Q: A tryptophan sits on a target helix, beside an exposed strand edge. The target is a Bet v I/major latex protein domain-containing protein from Ranunculaceae, and the binder is a 64-residue miniprotein.

Target: MRGHVESEYEVAVSADEIWAVYSSPDLPRLIVKLMPTRYQKIDVLEGDGTEGTIIRNYLVPANPQPLTWNEKFIKIDNKTRTKVLEGGWLDMGFTLYENIFTVIKKDKNSCIITQRTVFDVAEEFESNASLISSSWAMARAVANYVIQNHDQDGISCPCKNCKNLNNESCGTVHHCLQAILERKIL

Starting binder: EALYFRVRVVRRKGDRVRVVVLEGRAESLEEFERRTDPIIADFIRRPPGDLSIRIKLRPAPPRQ

Folding the sequences together gives this model.
Amino acid sequence: MRGHVESEYEVAVSADEIWAVYSSPDLPRLIVKLMPTRYQKIDVLEGDGTEGTIIRNYLVPANPQPLTWNEKFIKIDNKTRTKVLEGGWLDMGFTLYENIFTVIKKDKNSCIITQRTVFDVAEEFESNASLISSSWAMARAVANYVIQNHDQDGISCPCKNCKNLNNESCGTVHHCLQAILERKIL
Amino acid sequence: EALYFRVRVVRRKGDRVRVVVLEGRAESLEEFERRTDPIIADFIRRPPGDLSIRIKLRPAPPRQ
Repeated sequence: MRGHVESEYEVAVSADEIWAVYSSPDLPRLIVKLMPTRYQKIDVLEGDGTEGTIIRNYLVPANPQPLTWNEKFIKIDNKTRTKVLEGGWLDMGFTLYENIFTVIKKDKNSCIITQRTVFDVAEEFESNASLISSSWAMARAVANYVIQNHDQDGISCPCKNCKNLNNESCGTVHHCLQAILERKIL
Repeated sequence: EALYFRVRVVRRKGDRVRVVVLEGRAESLEEFERRTDPIIADFIRRPPGDLSIRIKLRPAPPRQ
């Protein structure tokens, strides 16, 4: 069976702030801290959390479901705020499993967090498509994390020569936002 | 946080189309998942056909 699951979650947080978390090399460690009732741990098997990284997820046992799976970060595009993960529930009869995360600007202080899962699962395992979770819990956890840590006490971007932040310098702004957010994790 | 939700689940095989639409308000994400997950899962378990799921969540104001 081929299929897709598309989800949109609107949040009152800017696209750049949400994207800074989703694209952070530290996201695997952060997710475990934000979602301890769902994730036991996430191991980085290969890479440094950037494009090409391979992770292994370990879920907290709650129901009869797979407890572990691997994912590869095959694309991280700051221009489109898009991250693509390949892999997932492969031990559950899936022959294709891709997660596409996109953060779409709505307003200055709001965005839409989207997830598109594209899959192919063997016919004898079609009921396992119910294991394709919408990542709402992740989207909400990230948004709440940003909101709770958004008490920026007038902290300026360390890259003070980042003029034209609205003029294609989003990579520099992104780096500063990730550094600020990573400090608050520690 | 309260949410407005709309869920559209479609299974298609040739000219056969089965559709479920769930929409409303939930007072939390946990309530949304509790109400909708069993229905979506039951619909998925009823082969055959290719699966399309579209879900939209947005904030809802507190009840008055």

How do they meet?

A: The binder's third strand pairs with the target strand from Arg2 to Glu10, while its helix covers target Trp136. All structures here are predictions, and each effect on binding is computed from a model's assessment of the interface, not measured.

Q: What if binder Leu51 goes to Tyr and Ile55 to Val?

A: That candidate is far less likely to bind, by the model. Both strand positions lose steady contact, including Leu51's packing against target Met1 and Phe119, and the binder shifts. The start remains the current lead.

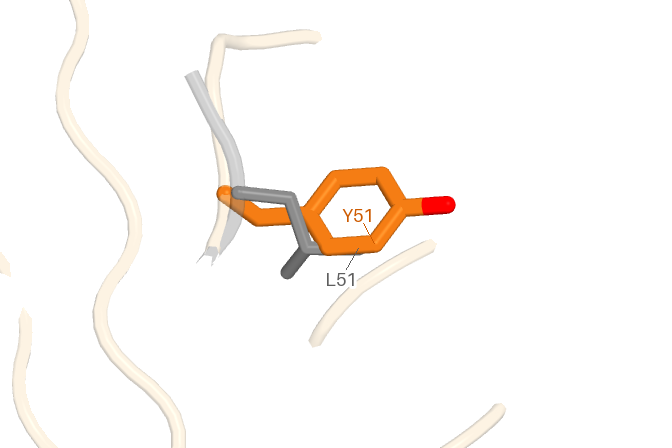
Leu51 to Tyr, with the old side chain gray and the new orange; target residues, blue in these close-ups, are too distant to appear. The close-ups each come from a single predicted structure, whose polar contacts are dashed; the text goes by what most predictions agree on, which may be fewer bonds.

Q: Glu1 to Lys, Gly49 to Ile and Lys56 to Tyr?

A: These rank far worse, with no reliable placement. Lys56 lies against target Glu8 in the lead, so losing its positive charge may matter.

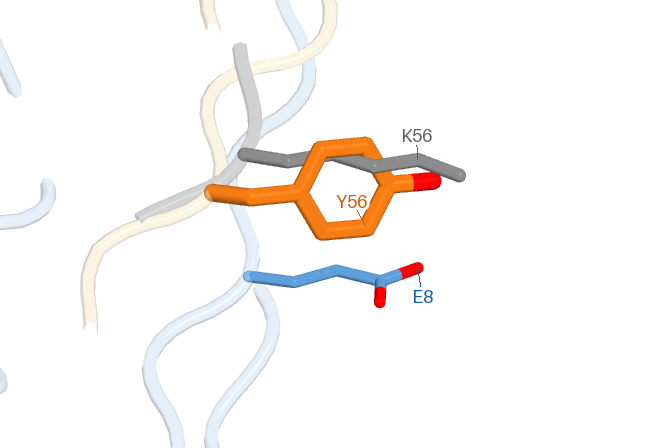
Lys56 to Tyr, beside target Glu8.

Q: Leu3 to Ile, Leu29 to Pro and Phe32 to Tyr?

A: Together they are predicted to stabilize the complex, and all carry forward. On the first strand, Leu3 only grazes target Tyr9, whereas Ile3 reaches Trp136, which binder Ile55 leaves. Helix residues Pro29 and Tyr32 keep their predecessors' contacts. Better nonpolar cover for the tryptophan is a plausible reason.

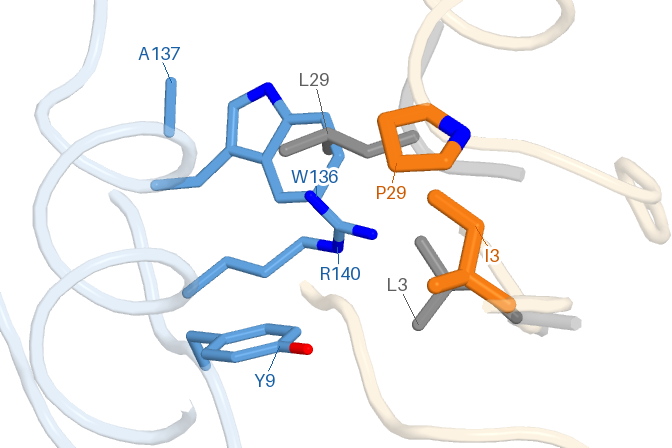
Leu29 to Pro and Leu3 to Ile, with target Tyr9, Trp136 and Arg140.

Q: Ile44 to Arg, Leu57 to Phe and Pro59 to Glu?

A: They are expected to hurt badly. On the helix, Arg44 trades packing on target Ala129 for a hydrogen bond to its backbone. Phe57 keeps leucine's contacts, but binder Pro29 and Arg58 lose target Arg140 and Glu10. Glu59 may be repelled by Glu10.

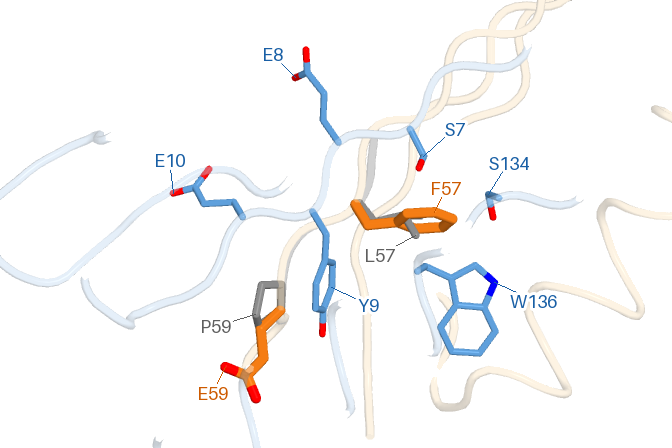
Leu57 to Phe and Pro59 to Glu, with target Tyr9, Glu10 and Trp136.

Q: Arg45 to Tyr with Leu57 to Trp?

A: The pair ranks far worse, and the model cannot place it confidently. Arg45 hardly meets the target, but Leu57 nestles against target Tyr9 and Trp136, where a double ring may not fit.

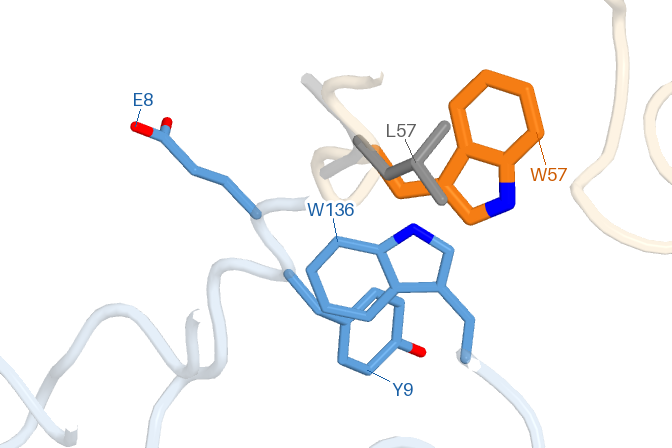
Leu57 to Trp, near target Tyr9 and Trp136.

Q: Arg11 to Asn, Tyr32 to Phe and Ile53 to Trp?

A: The model predicts strong destabilization. Trp53 keeps its strand pairing and adds target Phe119 and Ile132, and Phe32 stays on Trp136. However, short, neutral Asn11 loses the salt bridge to target Glu126, and binder Asp50 and Leu51 lose Arg2 and Phe119.

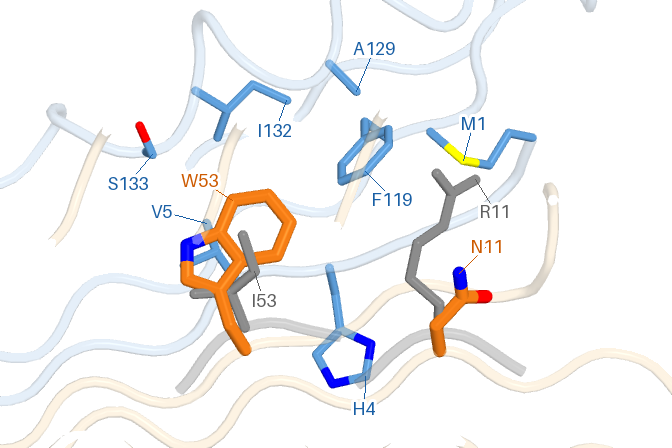
Ile53 to Trp and Arg11 to Asn, with target Val5, Phe119 and Ile132.

Q: Pro48 to Asn, Asp50 to Tyr and Leu57 to Phe?

A: Binding becomes far less likely, by the model, with no dependable pose. The swaps replace a rigid loop residue, remove the aspartate that hydrogen-bonds to target Arg2's backbone and enlarge position 57; any could contribute.

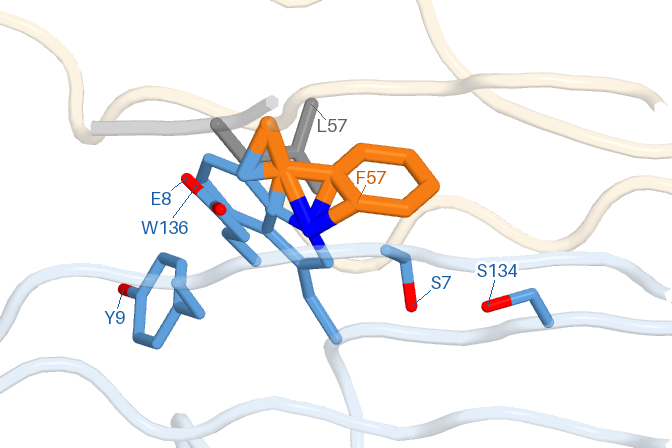
Leu57 to Phe, near target Tyr9 and Trp136.

Q: Leu51 to Val and Leu57 to Ser?

A: This candidate ranks worse. Both keep their backbone hydrogen bonds, but Val51 misses target Met1 and Phe119, and Ser57 misses Tyr9 and Trp136. Binder Arg11's salt bridge also goes. Strand pairing seems to need support from side-chain packing.

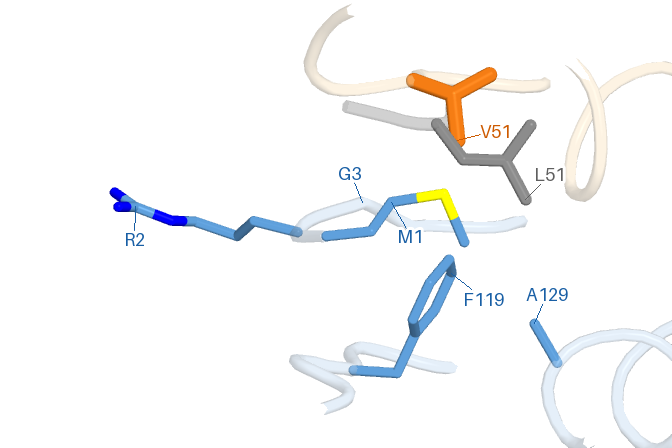
Leu51 to Val, with target Met1 and Phe119.

Q: Tyr32 to Val and Gly49 to Asn?

A: These are expected to hurt. Val32 still touches target Trp136, Asn49 loses glycine's faint contact with target Met1, and the binder sits differently. The contacts don't clearly explain why.

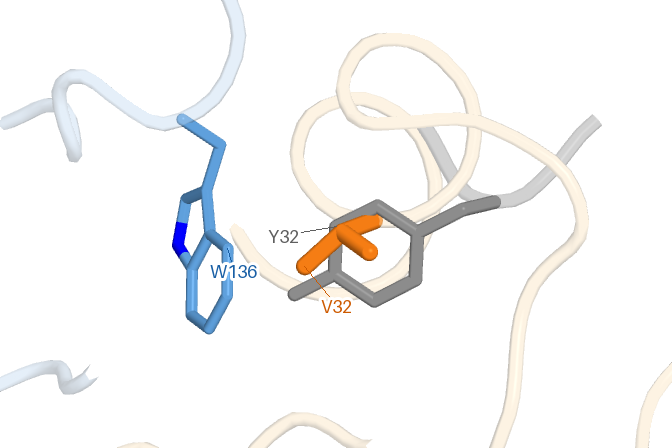
Tyr32 to Val, beside target Trp136.

Q: Leu51 to Gln and Arg54 to Lys?

A: A large destabilization is predicted. Lys54 gains a salt bridge with target Glu8, but Gln51 loses Met1, Phe119 and its pairing with Arg2, and the pose shifts. A polar amide probably suits that greasy patch poorly.

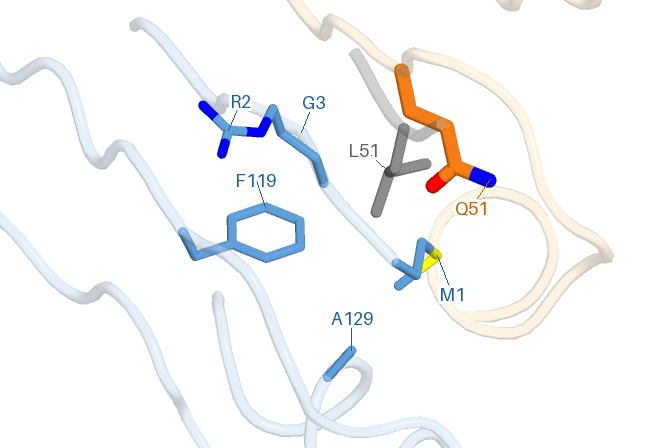
Leu51 to Gln, with target Met1, Arg2 and Phe119.

Q: Ile3 to Thr, Pro48 to Asn and Pro59 to Glu?

A: They rank far worse, leaving the placement uncertain. Both prolines only brush the target, though they may stiffen the binder. Threonine offers target Trp136 less nonpolar surface than isoleucine.

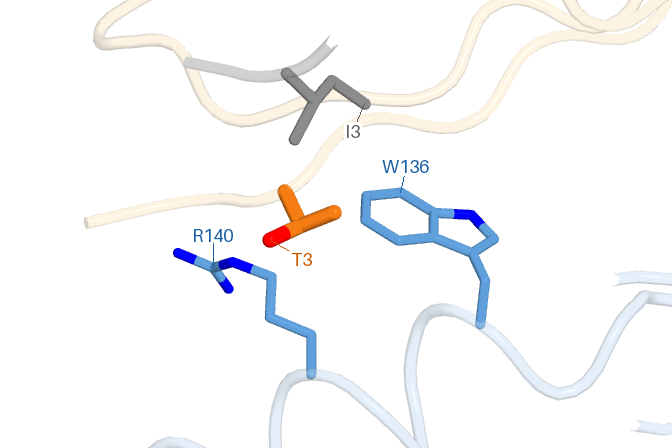
Ile3 to Thr, with target Trp136 and Arg140.

Q: Ile53 to His and Leu57 to Tyr?

A: By the model, this one is much less likely to bind, and no convincing pose emerges. Polar rings replace the aliphatic side chains against target Val5, Tyr9 and Trp136, perhaps crowding the paired strands.

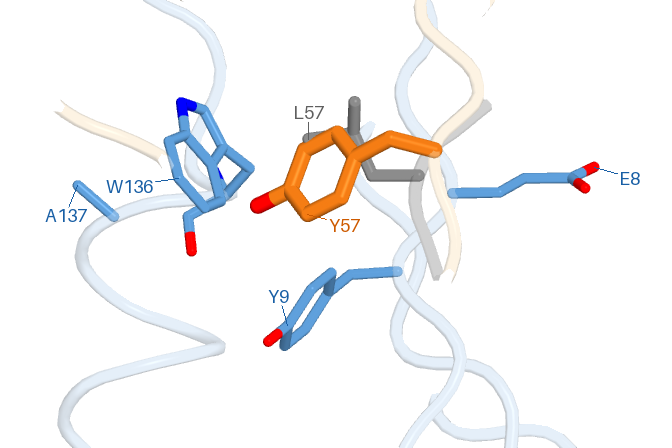
Leu57 to Tyr, near target Tyr9 and Trp136.

Q: Glu1 to Met and Leu57 to Val?

A: The pair is expected to help and becomes the current lead. Val57 keeps leucine's contacts, and its branched shape favors strands. Binder Met1 grazes target Tyr9 instead of Arg140, which now forms a salt bridge with binder Glu33. Either swap could be responsible.

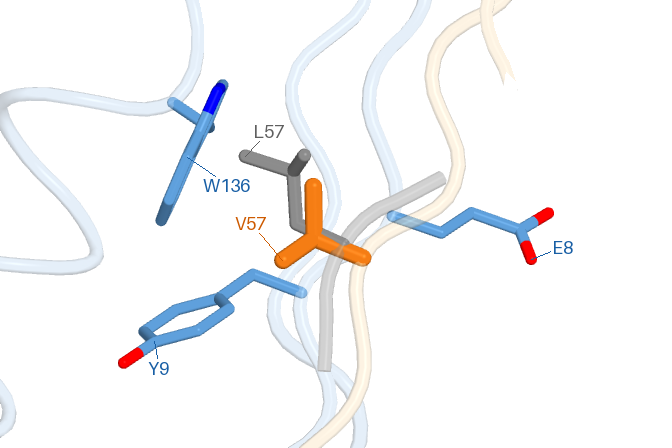
Leu57 to Val, with target Glu8, Tyr9 and Trp136.

Q: Ser52 to Thr, Ile53 to Tyr and Val57 to Lys?

A: That ranks far worse. All three lose steady contact, including Ser52's hydrogen bond to target His4, and the binder adopts another pose. Extra bulk at 53 and charge at 57 may disrupt the pairing.

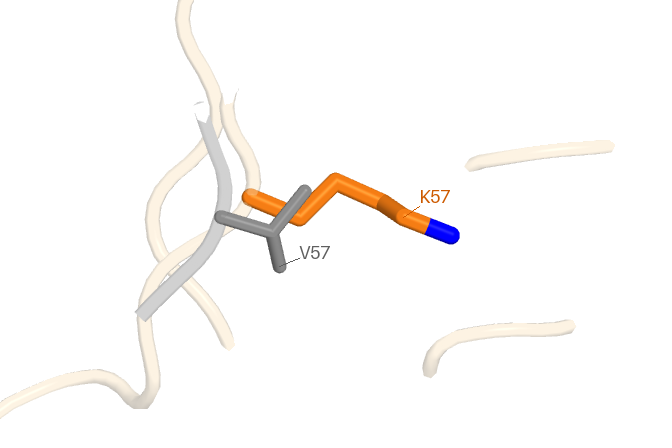
Val57 to Lys, with no target residue near enough to draw.

Q: Arg35 to Gln, Asp37 to Ile and Pro47 to Val?

A: These are predicted to stabilize the complex, and all join the current lead. On the helix, Asp37 only skims target Ser133 and Ser134, while Ile37 packs against Ser130 and Leu131, plausibly a better home for a nonpolar group. Positions 35 and 47 make no lasting contact before or after. Binder Glu33 switches its salt bridge to target Arg38.

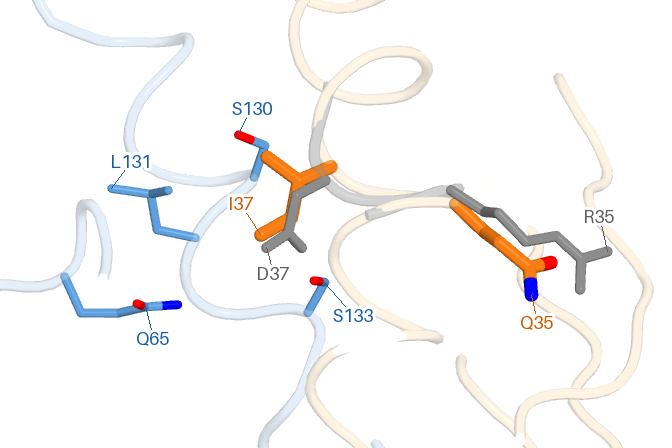
Asp37 to Ile and Arg35 to Gln, with target Ser130, Leu131 and Ser133.

Q: Tyr32 to Phe, Ile40 to Gly and Arg45 to Lys?

A: The model expects them to hurt. Phe32 lacks the hydroxyl for the hydrogen bond Tyr32 now makes to target Ser133's backbone. Gly40 gives up most packing on target Ser130 and may loosen the helix. Lys45 settles against target Ser127, apparently without compensating.

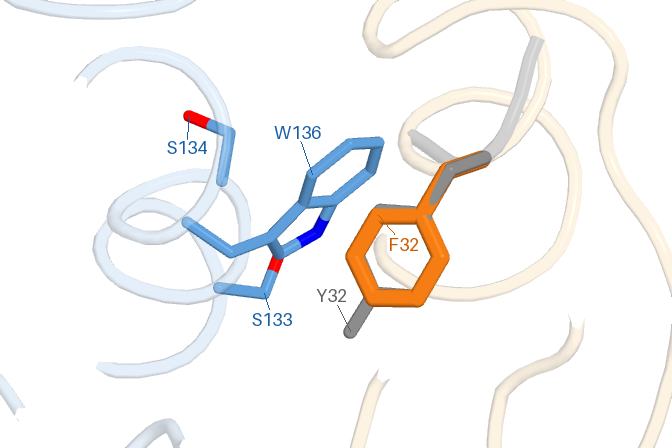
Tyr32 to Phe, with target Ser133, Ser134 and Trp136.

Q: Which design comes out best?

A: The one carrying Met1, Ile3, Pro29, Tyr32, Gln35, Ile37, Val47 and Val57. It ranks far better than the start, with a confidently predicted interface.

Final binder: MAIYFRVRVVRRKGDRVRVVVLEGRAESPEEYERQTIPIIADFIRRVPGDLSIRIKVRPAPPRQ

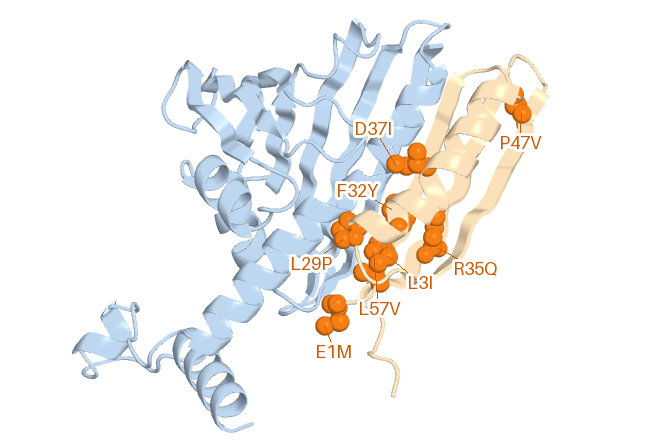
The final complex, target pale blue and binder pale orange, with changed side chains as orange spheres.

Q: What does this target want from a binder?

A: The predictions favor a strand paired along target Arg2 to Glu8 and backed by aliphatic side chains: binder Leu51 against Met1 and Phe119, Ile53 against Val5, Ile55 against Ser7 and Val57 against Tyr9 and Trp136.

They also favor surrounding that tryptophan with binder Ile3, Pro29 and Tyr32, and laying Ile37, Ile40 and Ile44 along the target helix around Ser130. Salt bridges complete the interface, from binder Arg11 to target Glu126 and from binder Glu30 and Glu33 to target Arg38.

They disfavor replacing Leu51, putting rings at 53 or 57, and placing polar side chains at 3 or 57. Because the swaps come in groups, these preferences remain inferences.